The target is 3-dehydroquinate dehydratase, an enzyme of the shikimate pathway, here from a bacterium of the FCB group. Its site consists of an exposed strand, flanked by a histidine-bearing patch on one side and a helix on the other.

Target sequence: MSDIAVFNGPNLASLGIREPAIYGNTSSVELESKLKQWCVQAGFGVVFGQYDSEGQLVAAVNKASLNCEALIINPGGLSHTSVAVLDAMRAFKGPVVEIHISQIHTREPYRHRMLTAGGAGVVVSGAGIYGYFSAIDIVRELLRR

Starting design, a 64-residue minibinder: MTEEQYAAAQAAAKDGVISQVIITESGKVLINSMPLEDASPEAIEKLREEGLKALLEAFRKERQ

The predicted pose of the binder on its target:
């Protein structure tokens, strides 16, 4: 069974709260449970992680390159600042999908530059937690290619 | 991401609208939107599925 890495960077539980009418108040534990069920239906195991520091996220991505077929990553605010995360994503062996829960393009100007997007083959934004499920379907199709 | 890609994504992001924005490595911007007032779990799932279809069609055209 192939595993897919699904990694969240800092502060992601609080981002879901901003638009509760659309996204509800989904905890990291609830998200992980839903993703595991979705991945089983798609034929994948999942390695899920929530990392609160740049170093932890980088280490997780590098480890996942050894053990996982694909990377789904929401780098949080690190998307806009971290060359280290970008470099880890570029070194990842397999498909990389970057996710943002919110419509980052309507937020602060410094969020409009997605530095880490250069390490992703696909970026999905604006669909809340449903973006993770889109990313799983996308990875499944990318792995079939 | 180019300035044109950001501008297209920004134009799709409106108050009262939920949008899924998918950006490919080749630079295509795929946008699927609906009014926020119409957003139910079922409608959001359709939005997601339409985005996936559009992406796969874009990939197929790039391979031809």
């Amino acid at each position: 069974m192939s595993d897919i890495a699904v990694f969240n960077g800092p502060n992601l539980a609080s981002l879901g709260i901003r638009e509760p009418a659309i996204y509800g108040n989904t905890s990291s534990v609830e998200l992980e449970s839903k993703l595991k069920q979705w991945c089983v239906q798609a034929g994948f195991g999942v390695v899920f992680g929530q990392y609160d520091s740049e170093g932890q996220l980088v280490a997780a991505v590098n480890k996942a390159s050894l053990n996982c077929e694909a990377l789904i990553i929401n780098p949080g605010g690190l998307s806009h600042t971290s060359v280290a995360v970008l470099d880890a994503m570029r070194a990842f062996k397999g498909p990389v999908v970057e996710i943002h829960i919110s419509q980052i393009h309507t937020r602060e100007p410094y969020r409009h530059r997605m530095l880490t997007a250069g390490g992703a083959g696909v970026v999905v934004s604006g669909a809340g937690i449903y973006g993770y499920f889109s990313a799983i379907d996308i990875v499944r199709e990318l792995l079939r290619r | 991401m180019t300035e044109e890609q950001y501008a297209a994504a920004q134009a799709a992001a409106k108050d009262g609208v939920i949008s899924q924005v998918i950006i490919t490595e080749s630079g295509k911007v795929l946008i699927n939107s609906m009014p926020l007032e119409d957003a139910s779990p079922e409608a959001i799932e359709k939005l997601r599925e339409e985005g996936l279809k559009a992406l796969l069609e874009a990939f197929r055209k790039e391979r031809q």

The binder pairs its own strand with the target's Gly121 to Ser125, sets its first helix against His105, and lays its second along the helix beginning at Tyr130. Residues numbered above 100 are the target's; lower numbers are the binder's unless stated. All structures and outcomes here are computed, not measured. Each design is made from, and compared with, the best so far, called the incumbent.

Q: In the starting design, Gln20 rests on Val124 and Ala127 and hydrogen-bonds to Ser134, Ile23 pairs its backbone with Val123, and Phe59 lies against Leu142 and Arg145. What do Q20L, I23M and F59L do together?

A: The design is expected to be a much stronger binder and becomes the incumbent. Leu20 only grazes the target, Met23 keeps the pairing, and Leu59 settles on Glu141 and Leu142. Glu3 also gains a salt bridge to Arg113. The binder may sit better overall, but no single replacement can take the credit.

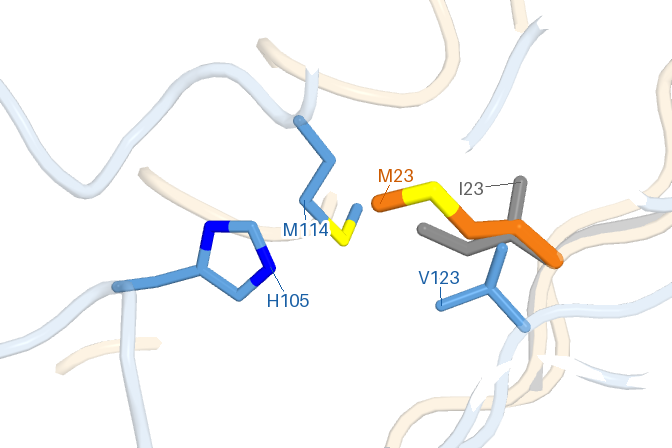
I23M beside the target's His105, Met114 and Val123, with the old side chain gray, the new one orange and target residues blue. In every panel, a dashed line is a polar contact in that particular model; some don't hold up in repeat predictions, and the text doesn't count them.

Q: Glu3 forms that salt bridge, Leu36 leans on the target's Ile22, and Pro41 brushes the target's Ala21, Ile22 and Tyr130. What about E3F, L36M and P41T?

A: Expect a much weaker binder. Met36 and Thr41 touch much what their predecessors did, but Phe3 finds no lasting partner, and Tyr6 also leaves Arg113. Losing the charge pair may loosen the first helix.

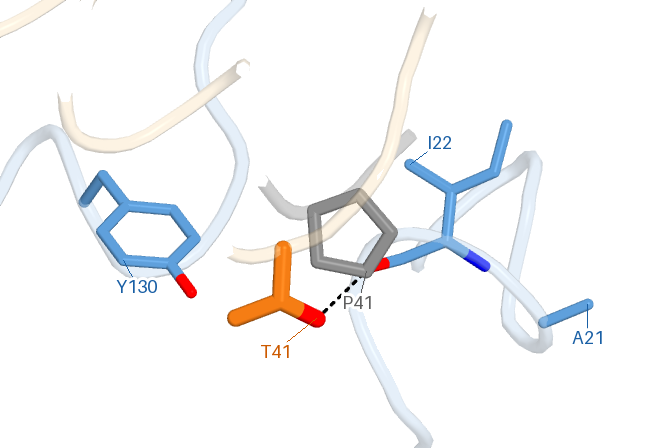
P41T near the target's Ala21, Ile22 and Tyr130.

Q: Glu45, on the second helix, lies against Tyr130. How does E45F fare?

A: It is expected to be a weaker binder. Phe45 still meets Tyr130 but gains no other partner. The contacts don't explain the loss, though a greasy ring may be too exposed here.

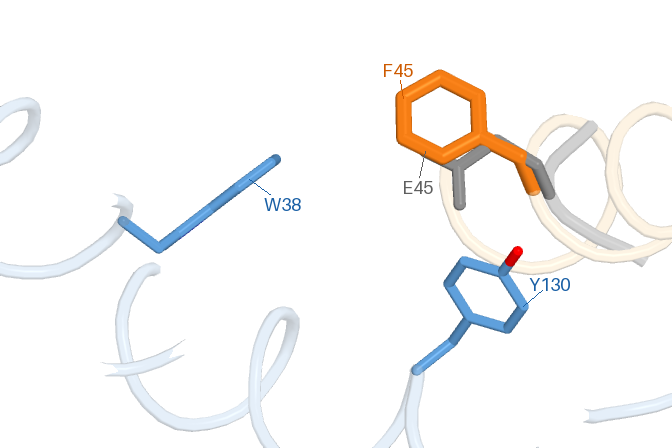
E45F with the target's Trp38 and Tyr130.

Q: Met1 skims Ala117 and the target's strand, Pro41 makes its light contacts, and Arg60 sits near the like-charged Arg144. What follows from M1L, P41F and R60K?

A: A much weaker binder is predicted. Leu1 rests on Ala117, Phe41 on the target's Tyr23, Gly24 and Tyr130, and Lys60 on Glu141, while hydrogen bonds from Arg48 to Ser134 and from Arg63 to Arg144 disappear. The added bulk at 41 perhaps displaces the second helix.

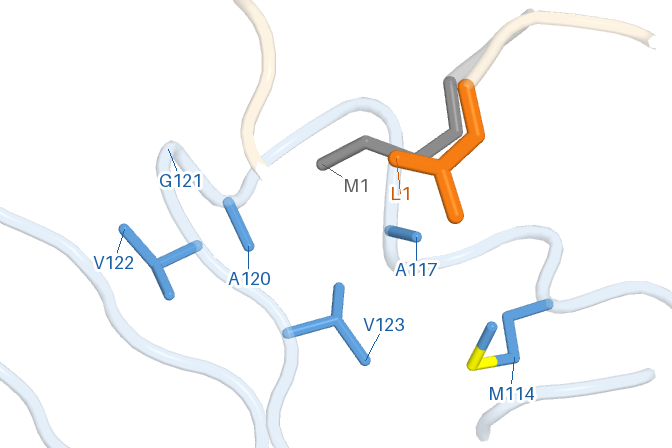
M1L near Met114, Ala117 and the stretch from Ala120 to Val123.

Q: Arg48 lies against Tyr130 and Ser134, hydrogen-bonding to the serine. What happens with R48N?

A: This one is expected to be a stronger binder, and it takes over as incumbent. Asn48 nestles against Ala127 and Tyr130, while Gln10 gains contact with His112. A short, neutral side chain probably fits the start of the target's helix better than a long, charged one.

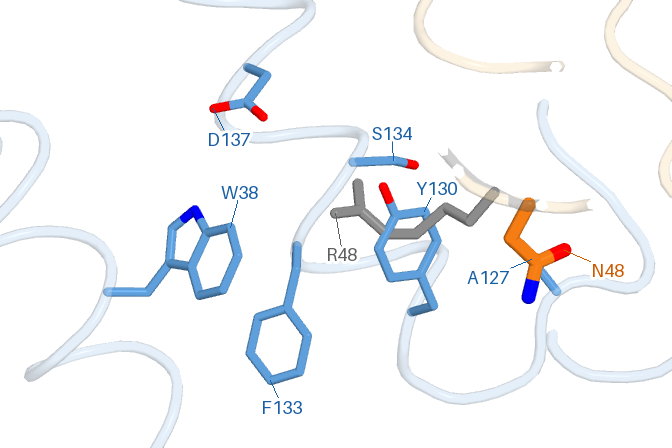
R48N with target residues including Ala127, Tyr130 and Ser134.

Q: Tyr6 touches His105, His112, Arg113 and Met114, and hydrogen-bonds to the Met114 backbone. Gln10 bonds to His105 and His112, and Ser19 to Gln103. Where do Y6T, Q10L and S19L lead?

A: To a design expected to be a much weaker binder, with no reliable placement on the target. Threonine lacks tyrosine's reach and leucine side chains cannot hydrogen-bond, so several anchors probably fail together.

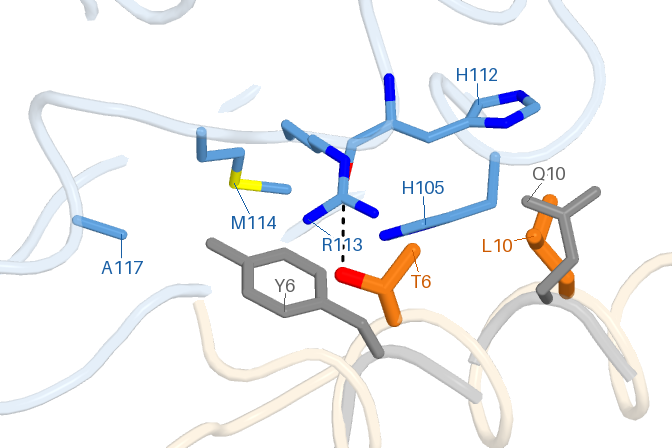
Y6T and Q10L by His105, His112, Arg113 and Met114.

Q: Ser19 bonds to Gln103, Leu52 covers Ser134, Asp137 and Ile138, and Arg60 now forms a salt bridge with Glu141. How do S19T, L52A and R60K compare?

A: The prediction is a weaker binder. Thr19 keeps only the backbone bond, Ala52 hardly reaches Ser134, and Lys60 touches Glu141 without the bridge. A gap left by the leucine is one plausible cause.

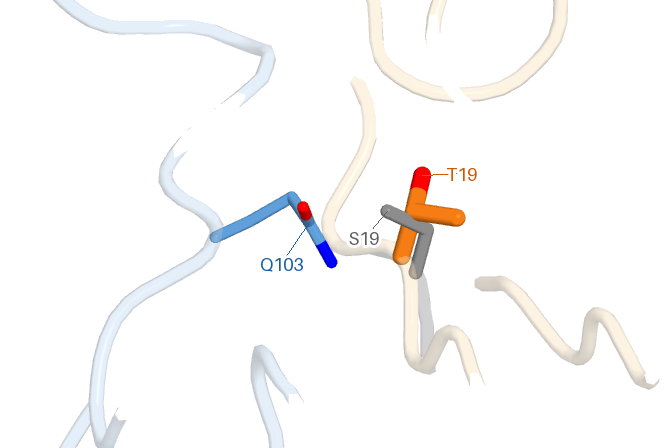
S19T beside Gln103.

Q: Asn48 sits against Ala127 and Tyr130. What does N48K bring?

A: It is expected to be a much weaker binder. Lys48 keeps Tyr130 but loses Ala127. Arginine also ranks below asparagine here, which suggests that long, positive side chains suit this spot poorly.

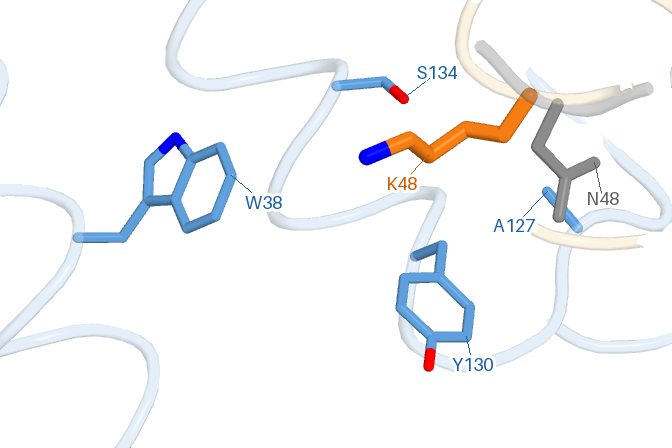
N48K with the target's Trp38, Ala127, Tyr130 and Ser134.

Q: Tyr6 lies in the histidine patch, Leu55 rests on Ile138, and Glu62 has no lasting target contact. What comes of Y6Q, L55N and E62N?

A: A much weaker binder is expected, and the model cannot settle on a bound arrangement. Each helix gives up a hydrophobic contact surface for an amide, and either loss could be responsible.

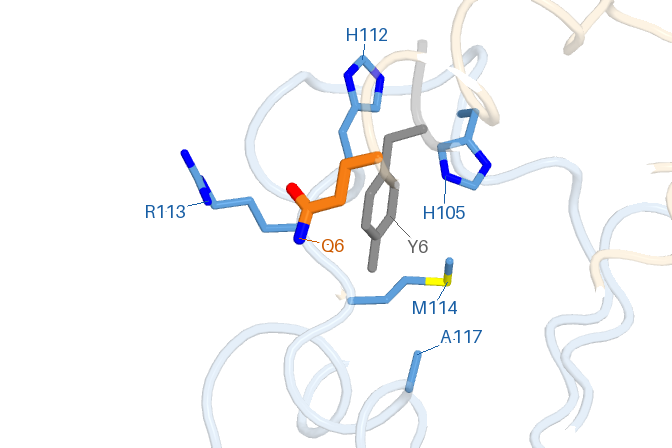
Y6Q by His105, His112, Arg113 and Met114.

Q: Glu49 just brushes Tyr130. What does reversing its charge with E49R do?

A: The design is expected to be about as strong a binder as the incumbent, which stays. Arg49 has no persistent target contact, and small gains and losses appear elsewhere. This position probably faces mostly solvent.

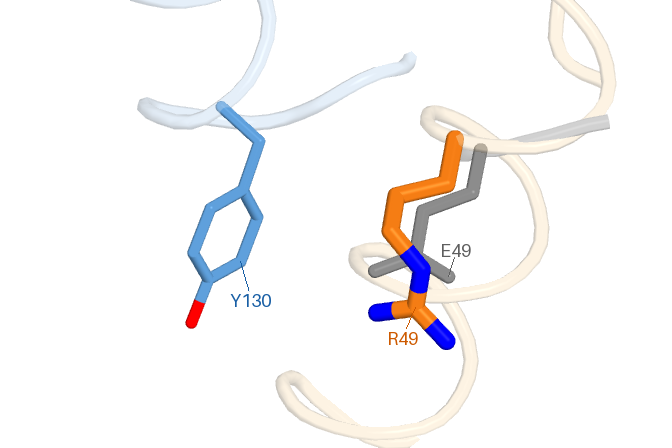
E49R near Tyr130.

Q: Met23 pairs with Val123, Thr24 grazes Gly121 and Val122, and Asn48 meets Ala127 and Tyr130. What about M23T, T24Y and N48W?

A: Together they give what is expected to be a much weaker binder. All three keep their partners, yet Tyr6 loses His105, Arg113 and its bond to Met114. The new rings may nudge the binder out of position, though neither is tested alone.

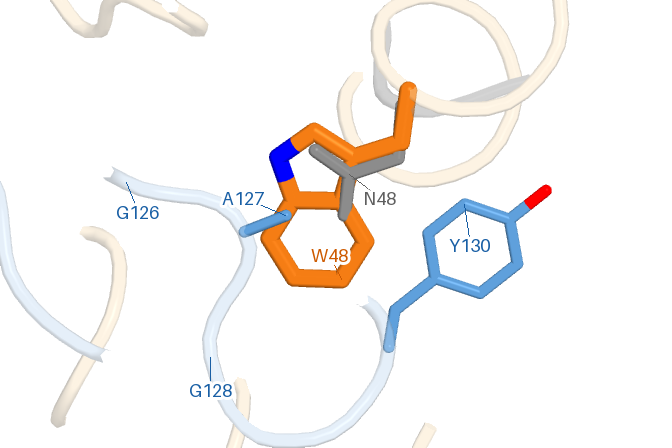
N48W against Gly126, Ala127, Gly128 and Tyr130.

Q: Ala9 touches His105, Leu55 touches Ile138, and Arg63 forms a salt bridge with Glu141 while lying on Arg145. How do A9R, L55V and R63S turn out?

A: The computed result is a much weaker binder. Val55 keeps Ile138, Ser63 loses the bridge, and Arg9 turns to Met114 as Tyr6 leaves His105. Crowding at 9 and the missing charge pair could both contribute.

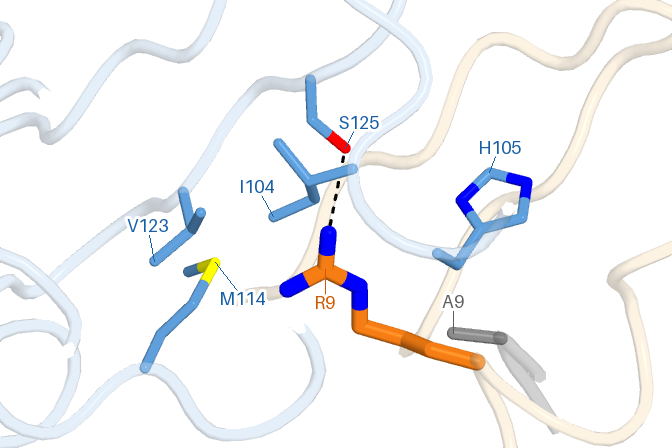
A9R among target residues including His105, Met114 and Val123.

Q: With Ala9 against His105, what does A9L do by itself?

A: It too is expected to be a much weaker binder. Leu9 reaches Met114 instead, the binder shifts, Tyr6 loses His105, and Ser19 loses its bonds to Gln103. Alanine's small size apparently lets the helix lie close to the histidine.

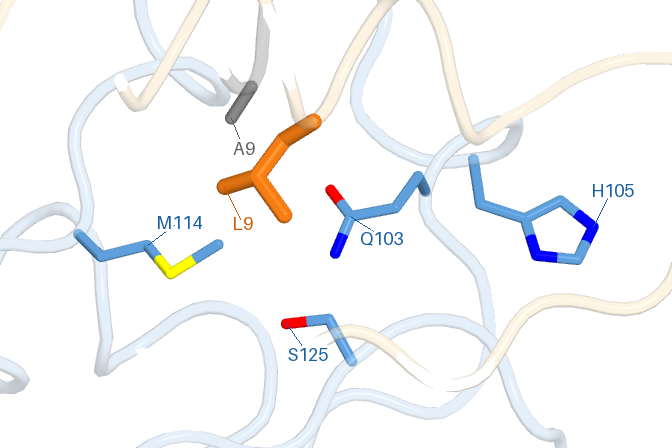
A9L near Gln103, His105, Met114 and Ser125.

Q: Leu59 rests on Glu141 and Leu142, Glu62 is free of the target, and Arg63 engages Glu141 and Arg145. What is the effect of L59F, E62D and R63L?

A: Expect a weaker binder. Phe59 keeps both partners and Asp62 stays free, but Leu63 only skims Arg145. The lost salt bridge is a likely contributor, although the phenylalanine cannot be cleared.

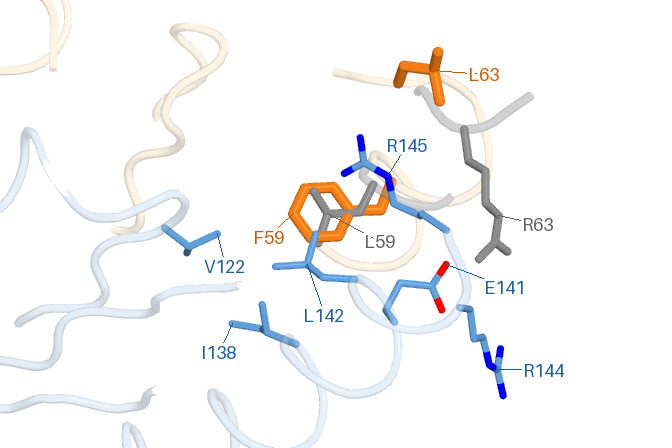
L59F and R63L by Glu141, Leu142, Arg144 and Arg145.

Q: Tyr6 spans the histidine patch, Ser19 bonds to Gln103, and Leu36 touches the target's Ile22. What happens with Y6R, S19R and L36M?

A: The design is expected to be a much weaker binder, with no trustworthy docking. Arginine at 6 may be repelled by Arg113. More broadly, three different substitutes for Tyr6 now coincide with this outcome, pointing to the ring, though each comes with other replacements.

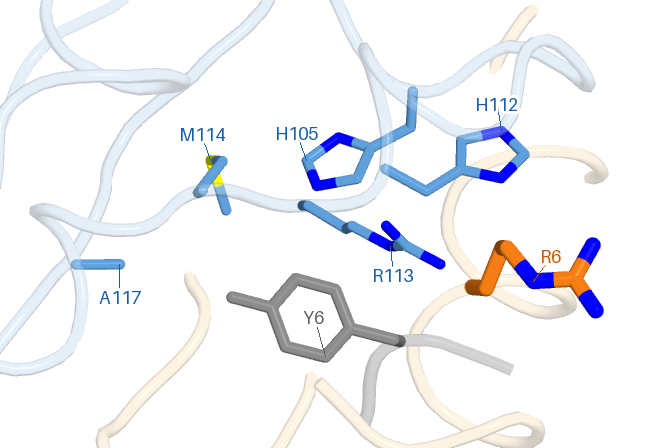
Y6R by His105, His112, Arg113 and Met114.

Q: Ala13 touches Gln103 and His105, Ile18 leans on the target's Ile22, and Ser19 bonds to Gln103. What do A13V, I18Q and S19A yield?

A: A much weaker binder, by prediction. Gln18 gains hydrogen bonds to Gln103 and Gly126, Val13 keeps only His105, and Ala19 keeps only the backbone bond. Tyr6 loses His105, Arg113 and its Met114 bond, a displacement that may outweigh the gains.

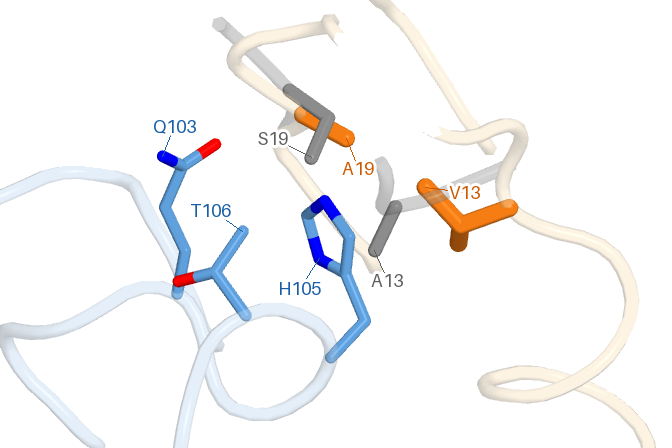
S19A and A13V near Gln103, His105 and Thr106.

Q: Gly51, Ala54 and Ala58, in the second helix, make no lasting contact with the target. What do G51A, A54K and A58L do?

A: The design is expected to be a stronger binder and becomes the incumbent. None of the new residues engages the target. Elsewhere, Ala13 gains Thr106 and Leu20 gains Gly126 and Ala127, while Ser19 loses its bonds to Gln103. The benefit may lie in a steadier fold, since alanine favors a helix more than glycine does, but the three are not separated.

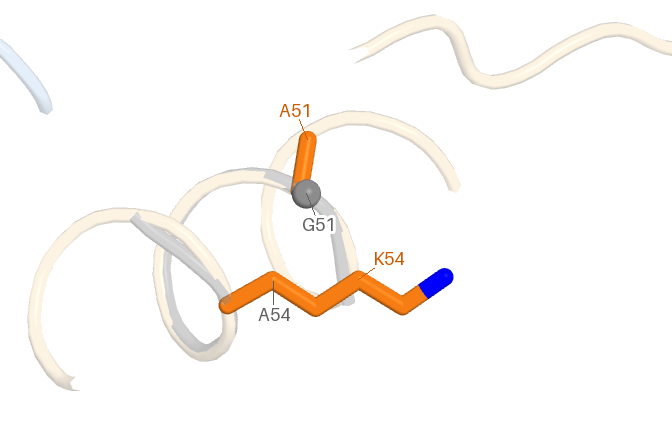
G51A and A54K, with no target residue close enough to be drawn.

Q: Met23 now lies on Met114 besides pairing with Val123, Asn48 hydrogen-bonds to Ser134 and the Tyr130 backbone, and Arg63 bridges to Glu141. What about M23Q, N48D and R63N?

A: This is expected to be a much weaker binder. Gln23 loses Met114, Asp48 loses the Tyr130 bond, and Asn63 trades the bridge for hydrogen bonds to Glu141 and Arg145. Glu3 and Tyr6 also leave Arg113. Aspartate cannot donate a hydrogen bond as asparagine does, which may be part of the cost.

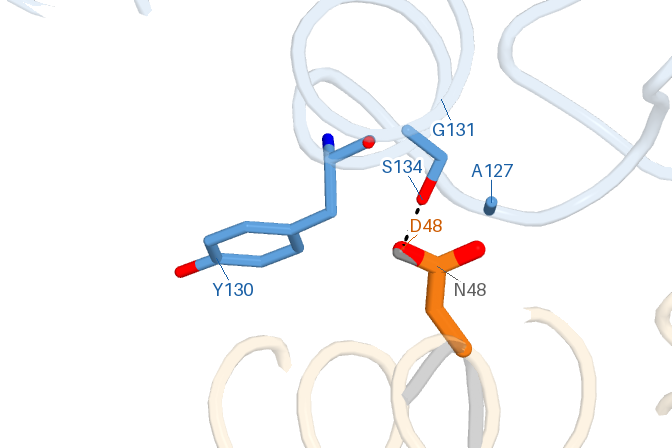
N48D with Ala127, Tyr130, Gly131 and Ser134.

Q: Ala9 touches His105, Gln10 bonds to His112, and Arg60 bridges to Glu141. How do A9Q, Q10N and R60G fare?

A: A weaker binder is expected. Gln9 keeps His105 and bonds to the His112 backbone, but Asn10 and Gly60 scarcely reach their partners. As with the other enlargements at 9, Tyr6 loses His105, again suggesting crowding.

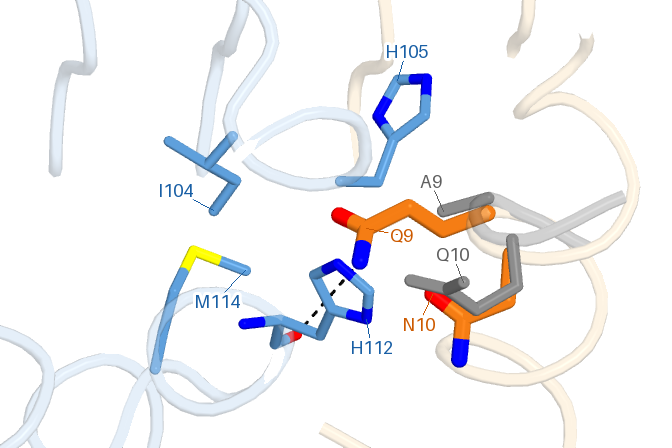
A9Q and Q10N near Ile104, His105, His112 and Met114.

The best design overall carries Q20L, I23M, F59L, R48N, G51A, A54K and A58L. It is expected to be a much stronger binder than the start, and its interface is confidently modelled.

Final sequence: MTEEQYAAAQAAAKDGVISLVIMTESGKVLINSMPLEDASPEAIEKLNEEALKKLLELLRKERQ

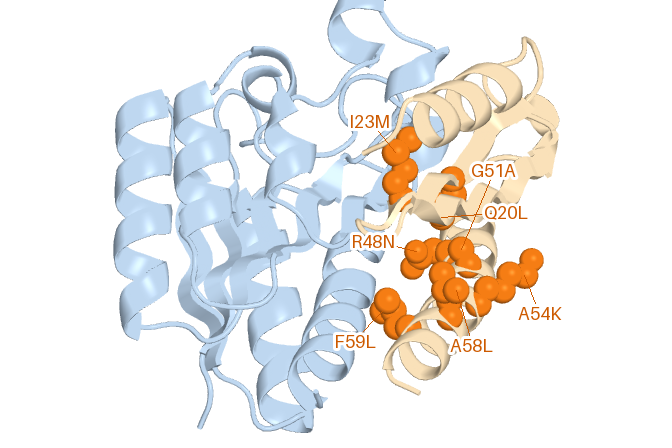
The final complex, with the target pale blue, the binder pale orange and side chains that differ from the start as orange spheres.

So what does this target want? The predictions favor a central strand whose backbone at 21, 23 and 25 pairs with Ser125, Val123 and Gly121, with hydrophobic side chains at 20, 22 and 23. At the histidine patch they favor tyrosine at 6, a small alanine at 9, glutamine at 10 to reach His112, and an acid at 3 facing Arg113. Along the target's helix they favor a short, neutral amide at 48, leucines at 52, 55 and 59 over Ile138 and Leu142, and arginines at 60 and 63 for Glu141, perhaps backed by a helix-forming residue at 51.

The clearest things to avoid, each tested alone, are leucine at 9, long positive side chains at 48 and phenylalanine at 45, whereas 49 tolerates a charge reversal. The other preferences rest on modelled contacts and grouped replacements, and are less certain. Above all, the predictions discourage changes that dislodge Tyr6, even when they add contacts elsewhere.